Editing a minibinder against gluconokinase

The starting design is a 66-residue minibinder with two helices and a short tail, modelled against bacterial gluconokinase. Every structure and binding outcome here comes from computation, not experiment.

Target sequence: MTDEILTSRPAAAEPARAAPAPQQPIVVMGVQGCGKSTVGRHLAEALGMPFEDGDDLHSAEARAKMASGHPLTDEDRLPWLTRIAERIRESVESGDPLVVACSALKHGYRDLMRGIVPTLVFVELYGDQALIAERLTHRNHEYMPPALLDSQFATLEPLGADEAGLRVNLANTPDGIVGLALQYLK

Starting binder: SEERRRLRERFERYFVEEFRAAARRTEEARRRGASPEEYAAALREELEADGDLELFYLEFDGGDAQ

This is the structural model for those sequences.
């Protein structure tokens, strides 16, 4: 059966004719350490779309909390996720849909965002925890305990079959990762 | 604390600058028309530096950029 995400588009089967399909806004998601901003920026460049890092959209209050060393709670994250989705909606309304890097680890977080931006598509970067943990060992370990990556993987709810998007394995070459996403999105 | 805040600022600056430098090298490789192998190597370095910055935020802030 042709259940590929591309076949779910209302292209030829819908009443519209000759009108090009608009580019959909994109969130590049995954655990911390997977390189979401790099993939997102290069993907955006290849698509001719603007790119924003979701980290830049935290409120001043949330930024102050993180800078003081206090981690954000789920309660803190909901307004931030809403702000990201609203920014994405604005970009769609202005005709310049965004690519945004955002961990978006929980299905409920993605549901919130899709509730605001129904056309939103997710690109999940996933990989062997050992591969990502190896990246941790290249940092100054005095300040970076390894156990926090376990909590990221424990929190992760992978992109589901009911969600618009694709999962790309980080074992691919970096340009292969971007290429696979482009093939899906075009 | 004040000491923790100063330490965070120092490390953040370091990792941000490492990531930006790697990103510039990838762009330079692209503009120069570097071989596919050279370009892939630069992009891998950028991906790794990006990941290092993400992990800095995870470790230091306990729950990153989400």
């Amino acid at each position: 059966m042709t259940d590929e995400i591309l076949t779910s588009r209302p292209a030829a089967a819908e009443p519209a004719r000759a009108a090009p399909a608009p580019q959909q806004p994109i969130v590049v998601m995954g655990v911390q350490g997977c390189g979401k901003s790099t993939v997102g920026r290069h993907l955006a460049e290849a698509l001719g779309m603007p790119f924003e890092d979701g980290d830049d959209l935290h409120s001043a209050e949330a930024r102050a909390k993180m800078a003081s060393g206090h981690p954000l709670t789920d309660e803190d994250r909901l307004p931030w996720l809403t702000r990201i989705a609203e920014r994405i909606r604005e970009s769609v309304e202005s005709g310049d849909p965004l690519v945004v890097a955002c961990s978006a680890l929980k299905h409920g977080y993605r549901d919130l965002m899709r509730g605001i931006v129904p056309t939103l598509v997710f690109v999940e970067l996933y990989g062997d925890q050992a591969l990502i943990a190896e990246r941790l060992t290249h940092r100054n370990h005095e300040y970076m305990p390894p156990a926090l990556l376990d909590s990221q993987f424990a929190t992760l709810e992978p992109l589901g079959a009911d969600e618009a998007g694709l999962r790309v394995n980080l074992a691919n070459t970096p340009d292969g990762i971007v290429g696979l996403a482009l093939q899906y999105l075009k | 604390s004040e000491e923790r805040r100063r330490l965070r600022e120092r490390f953040e600056r370091y990792f941000v600058e490492e990531f930006r430098a790697a990103a510039r090298r990838t762009e330079e490789a692209r503009r120069r028309g570097a071989s596919p192998e050279e370009y892939a190597a630069a992009l891998r370095e950028e991906l790794e530096a990006d990941g290092d910055l993400e992990l800095f935020y995870l470790e230091f802030d306990g729950g990153d950029a989400q």

The second helix makes most of the contacts. Binder D50 and E54 hydrogen-bond to the target backbone between Q32 and T38, and E54 forms a salt bridge with target K36. On either side, binder L43 and L47 rest against target P174, while L55 and L58 meet target L136 and L148, respectively. Each round edits the parent sequence, meaning the best binder so far.

Round 1 makes E59->Q, where the glutamate lies against target P145 and L148. Computed binding goes up, and the edit is kept. Q59 retains the L148 contact, and binder L55 gains target M144. A neutral amide probably suits these nonpolar neighbors better than a charge.

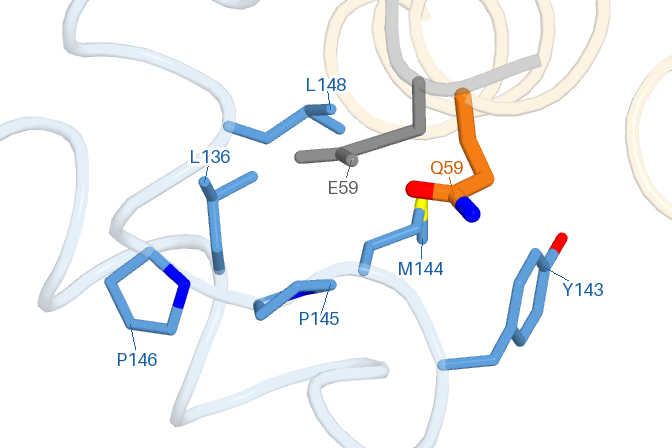
E59->Q near target P145 and L148, with the old side chain gray, the new one orange and target residues blue. These views use one predicted model apiece and draw its polar contacts as dashes; the text counts only contacts that most of the models share.

Round 2 tries D64->E in the tail, which only brushes target Q32, D55, L72 and W80. Computed binding is about level, so the parent sequence stays. The longer side chain reaches target R77, to no evident benefit.

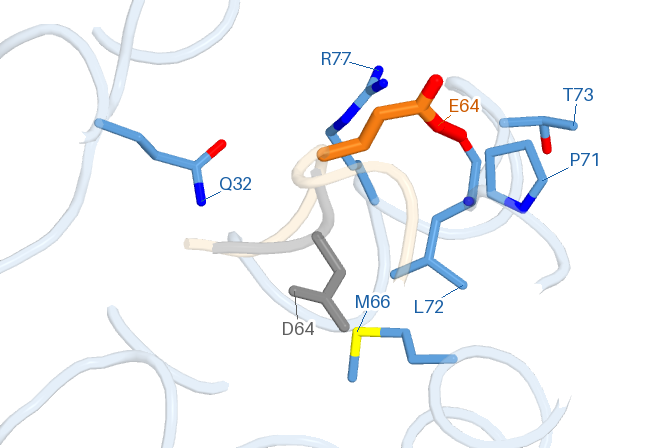
D64->E with target Q32, L72 and R77.

Round 3 combines L43->F + E46->V + E54->D + L55->Q. Binder L43 and E46 both meet target H42, E54 pairs with target K36, and L55 touches target G33, L136 and M144. The set is predicted to destabilize the complex greatly and is dropped. No reliable pose emerges. Aspartate may fall short of E54's partners, but no edit is isolated.

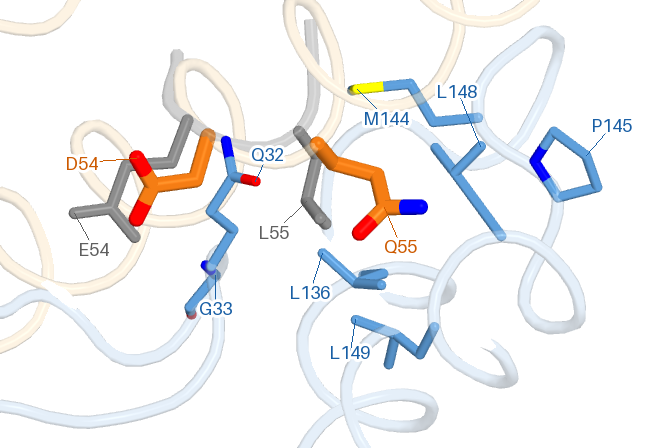
E54->D + L55->Q with target Q32, G33 and L136.

Round 4 makes L47->F + E48->M + E54->D + F56->I. The old residues touch target P174, R139, K36 and, faintly, M144, respectively. Computed binding falls sharply, and the parent sequence stands. The binder's placement is uncertain. Shortening E54 is shared with round 3, which strengthens the suspicion without proving it.

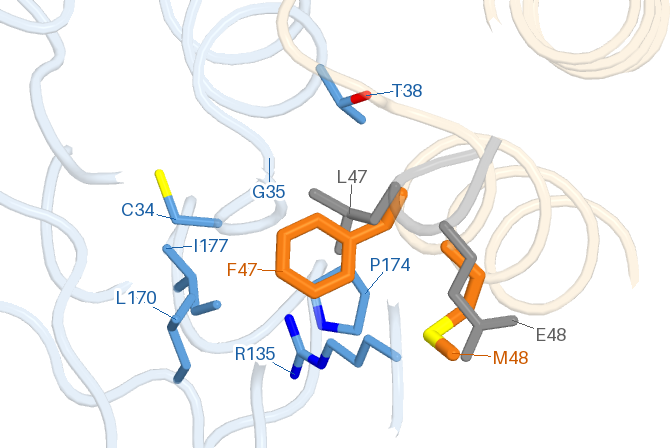
L47->F + E48->M with target T38, R135 and P174.

Round 5 pairs F19->Y + L47->F. Binder F19 grazes target T38 and R41, while L47 sits against target G35, T38 and P174. The pair is predicted to stabilize the complex and is carried forward. Y19 hydrogen-bonds to target R41, and F47 adds target V39 and I177. The added hydroxyl and fuller nonpolar packing could both contribute, and F47 alone seems unlikely to explain round 4.

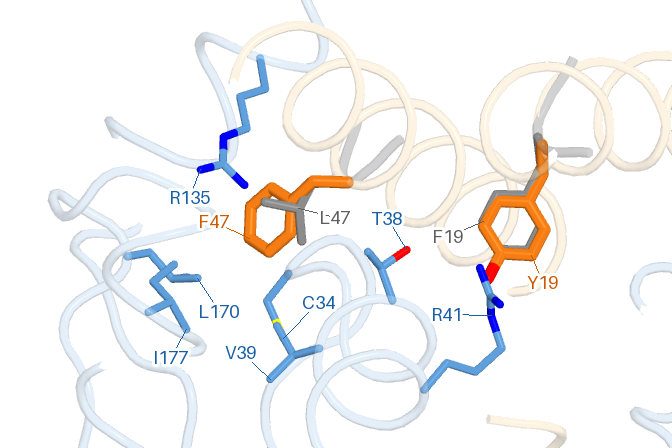
F19->Y + L47->F with target V39, R41 and I177.

Round 6 tests F11->Y + D50->F. Binder F11 leans on target Y143, and D50 hydrogen-bonds to the backbone of target S37 and T38. The pair is predicted to be very harmful and is discarded. There is no dependable structure, but phenylalanine cannot make the carboxylate's hydrogen bonds, so it is the likelier cause.

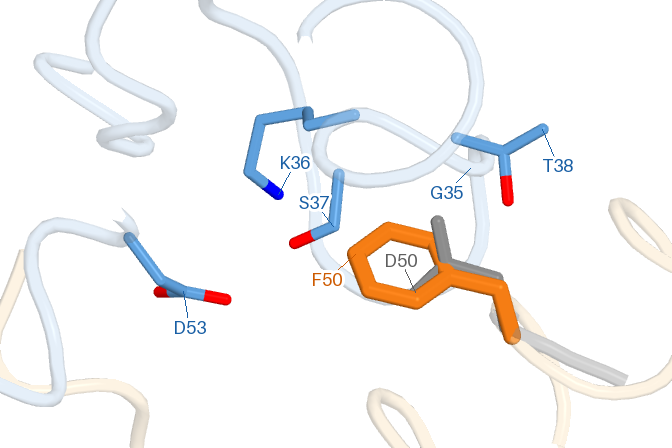
D50->F with target G35, S37 and T38.

Round 7 makes E46->L + L55->G. Binder E46 forms a salt bridge with target R41 and a hydrogen bond with H42, while L55 contacts target G33, L136 and L149. Computed binding drops steeply, and neither edit is kept. The pose is unresolved. Lost polar bonds, lost packing or glycine's tendency to loosen helices could each be responsible.

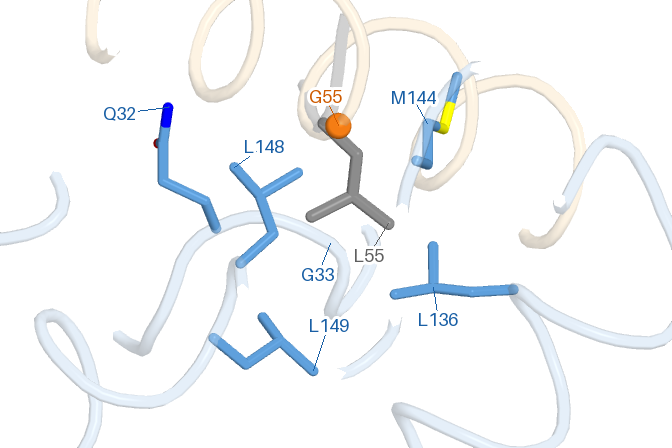
L55->G with target G33, L136 and L149.

Round 8 tries E27->Q on a glutamate close to the similarly charged target E45. The edit is predicted to be harmless but no improvement, so it is not adopted. Q27 has no stable target contact, and the tail loses its hold on target D55, L72 and S103. The original repulsion may have cost little.

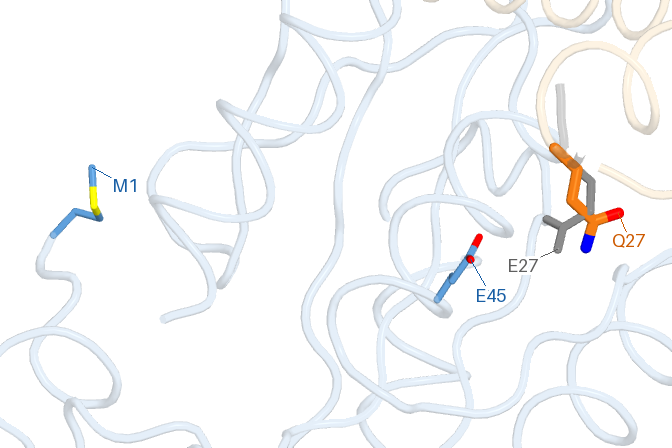
E27->Q with target M1 and E45.

Round 9 combines F47->R + D50->F + D52->E + G63->L. In order, the old residues pack against target V39 and I177, bond to target S37 and T38, pair with target R139, and skim target Q32. The set is predicted to destabilize the complex severely and is rejected. With no trustworthy pose, a buried charge at binder position 47 and the loss of D50 are only plausible explanations.

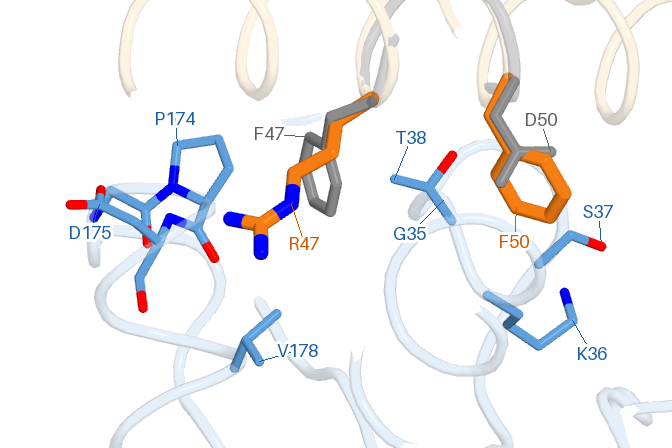
F47->R + D50->F with target S37, T38 and P174.

Round 10 makes E48->S + L58->E. Binder E48 forms a salt bridge with target R139, and L58 touches target Q32, L148 and Q152. Computed binding hardly moves, and the parent sequence remains. S48 bonds to the backbone of target R135, while E58 keeps leucine's partners and hydrogen-bonds to Q152. These gains may offset losses such as the salt bridge.

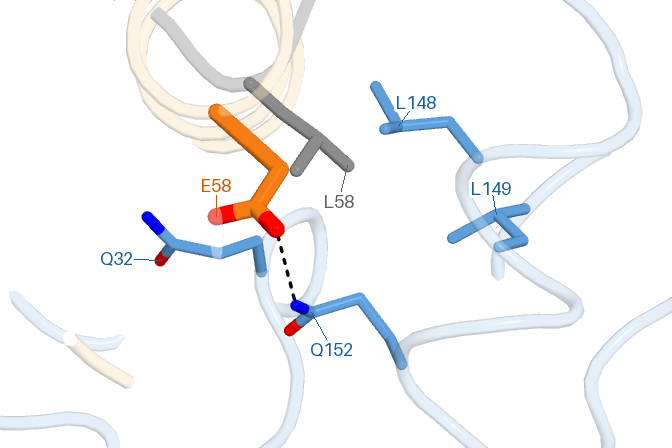
L58->E with target Q32, L148 and Q152.

Round 11 tries L58->V, at the same site beside target Q32, L148 and Q152. Computed binding goes down, so leucine stays. Valine loses Q152, which both leucine and glutamate reach, suggesting that length matters here. It is also less suited to helices.

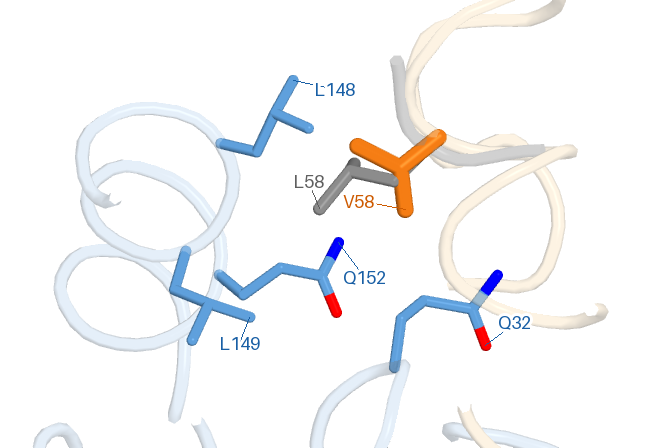
L58->V with target Q32, L148 and Q152.

Round 12 combines F11->L + Y14->F + L55->M + D64->E. Binder F11 touches target Y143, Y14 has no lasting contact, L55 meets target G33, L136 and L149, and D64 meets target L72. The set is predicted to be helpful and enters the parent sequence. L11 keeps its partner, and F14 stays unengaged. M55 adds target Q32, M144 and L148, while E64 contacts target W80 and hydrogen-bonds to S103, despite the negative target D55 nearby. Flexible methionine may fill its site better, and D64->E alone was neutral earlier, but the credit cannot be separated.

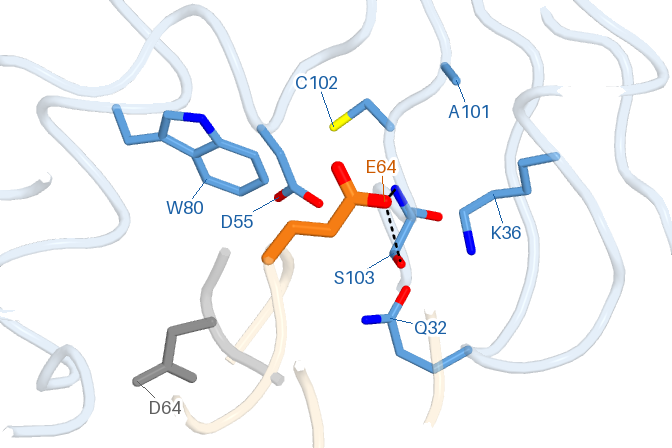
D64->E with target D55, W80 and S103.

Round 13 makes Y19->Q + E54->W + Y57->R + L58->S. Binder Y19 bonds to target R41, E54 grips the target backbone from G33 to K36, Y57 grazes target Q32 and D55, and L58 reaches target Q152. Computed binding goes far down, and the set is dropped. The new contacts are uncertain, though bulky tryptophan is unlikely to replace E54's polar network.

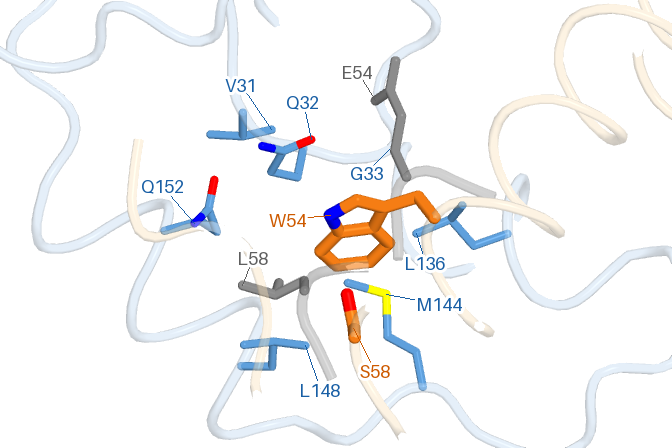
E54->W + L58->S with target Q32, G33 and Q152.

Round 14 pairs F47->K + G62->A. Binder F47 nestles against target V39, P174 and I177, while G62 lightly touches target P71. The pair is predicted to be strongly harmful and is not kept. No pose is convincing. As with arginine, a charge probably fits poorly at F47's nonpolar site.

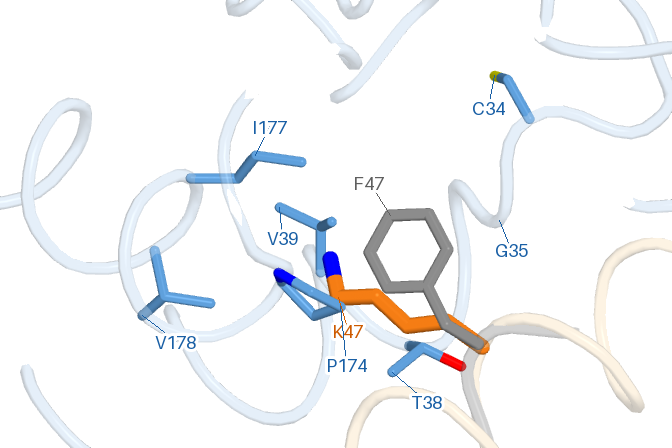
F47->K with target V39, P174 and I177.

Round 15 tests R4->E + R8->L + E46->I + F47->L. Binder R4 brushes target G69, R8 bonds to the backbone of target M66, E46 engages target R41 and H42, and F47 reaches target V39 and I177. Computed binding falls heavily, leaving the parent sequence in place. The variant cannot be placed reliably. Because the starting design accommodates L47, suspicion falls more on losing E46, also replaced in rounds 3 and 7.

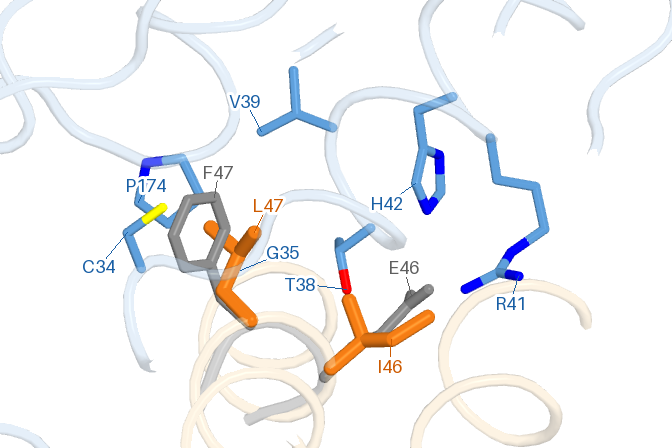
E46->I + F47->L with target V39, R41 and H42.

Round 16 makes Y39->D + G62->M, at residues in glancing contact with target H42 and P71, respectively. The pair is predicted to destabilize the complex and is set aside. Binder D39 has no steady partner, M62 skims target L148, and M55 loses target Q32. These small shifts do not clearly explain the result.

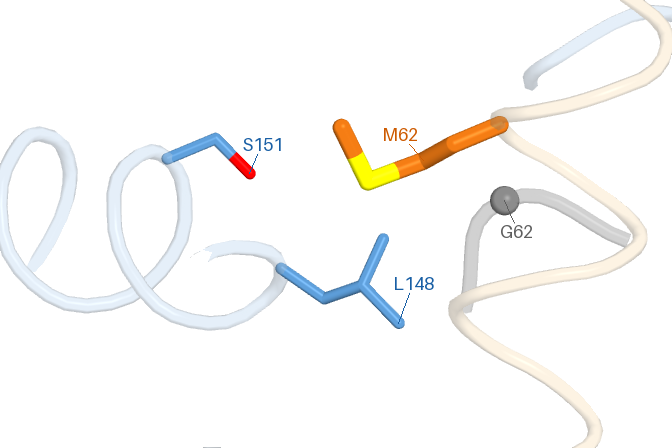
G62->M with target L148 and S151.

The best design is the one from round 12, with computed binding far above the start and a confidently modelled interface. It carries F11->L + Y14->F + F19->Y + L47->F + L55->M + E59->Q + D64->E.

Final binder: SEERRRLRERLERFFVEEYRAAARRTEEARRRGASPEEYAAALREEFEADGDLEMFYLQFDGGEAQ

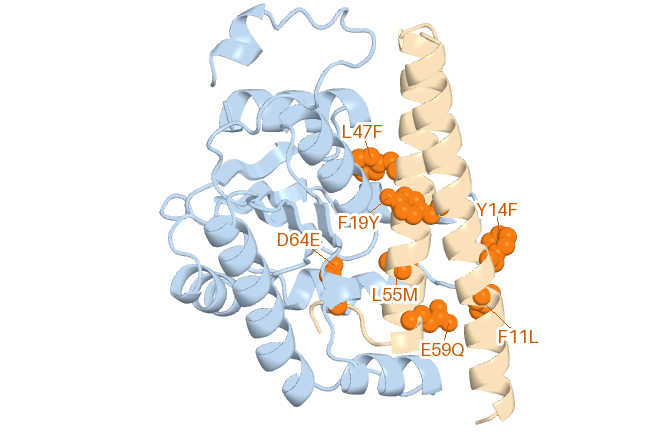
The final complex, with the target pale blue, the binder pale orange and side chains that differ from the start as orange spheres.

The predictions favor an acidic core on the binder's second helix: D50 and E54 against the target backbone from Q32 to T38, and E46 beside target R41 and H42. Every variant replacing one of these has much lower computed binding, although each also carries other edits.

Around that core, they favor a large nonpolar residue such as F47 against target V39 and I177, a flexible hydrophobic one such as M55 near target L136 and M144, enough length at binder position 58 to reach target Q152, and neutral Q59. Binder Y19 offers a potentially useful hydroxyl to target R41. Of the retained edits, only E59->Q shows a predicted gain in isolation. The predictions argue against shortening E54, swapping the core acids for hydrophobic residues, placing a positive charge at binder position 47, or using glycine or a polar side chain at binder position 55.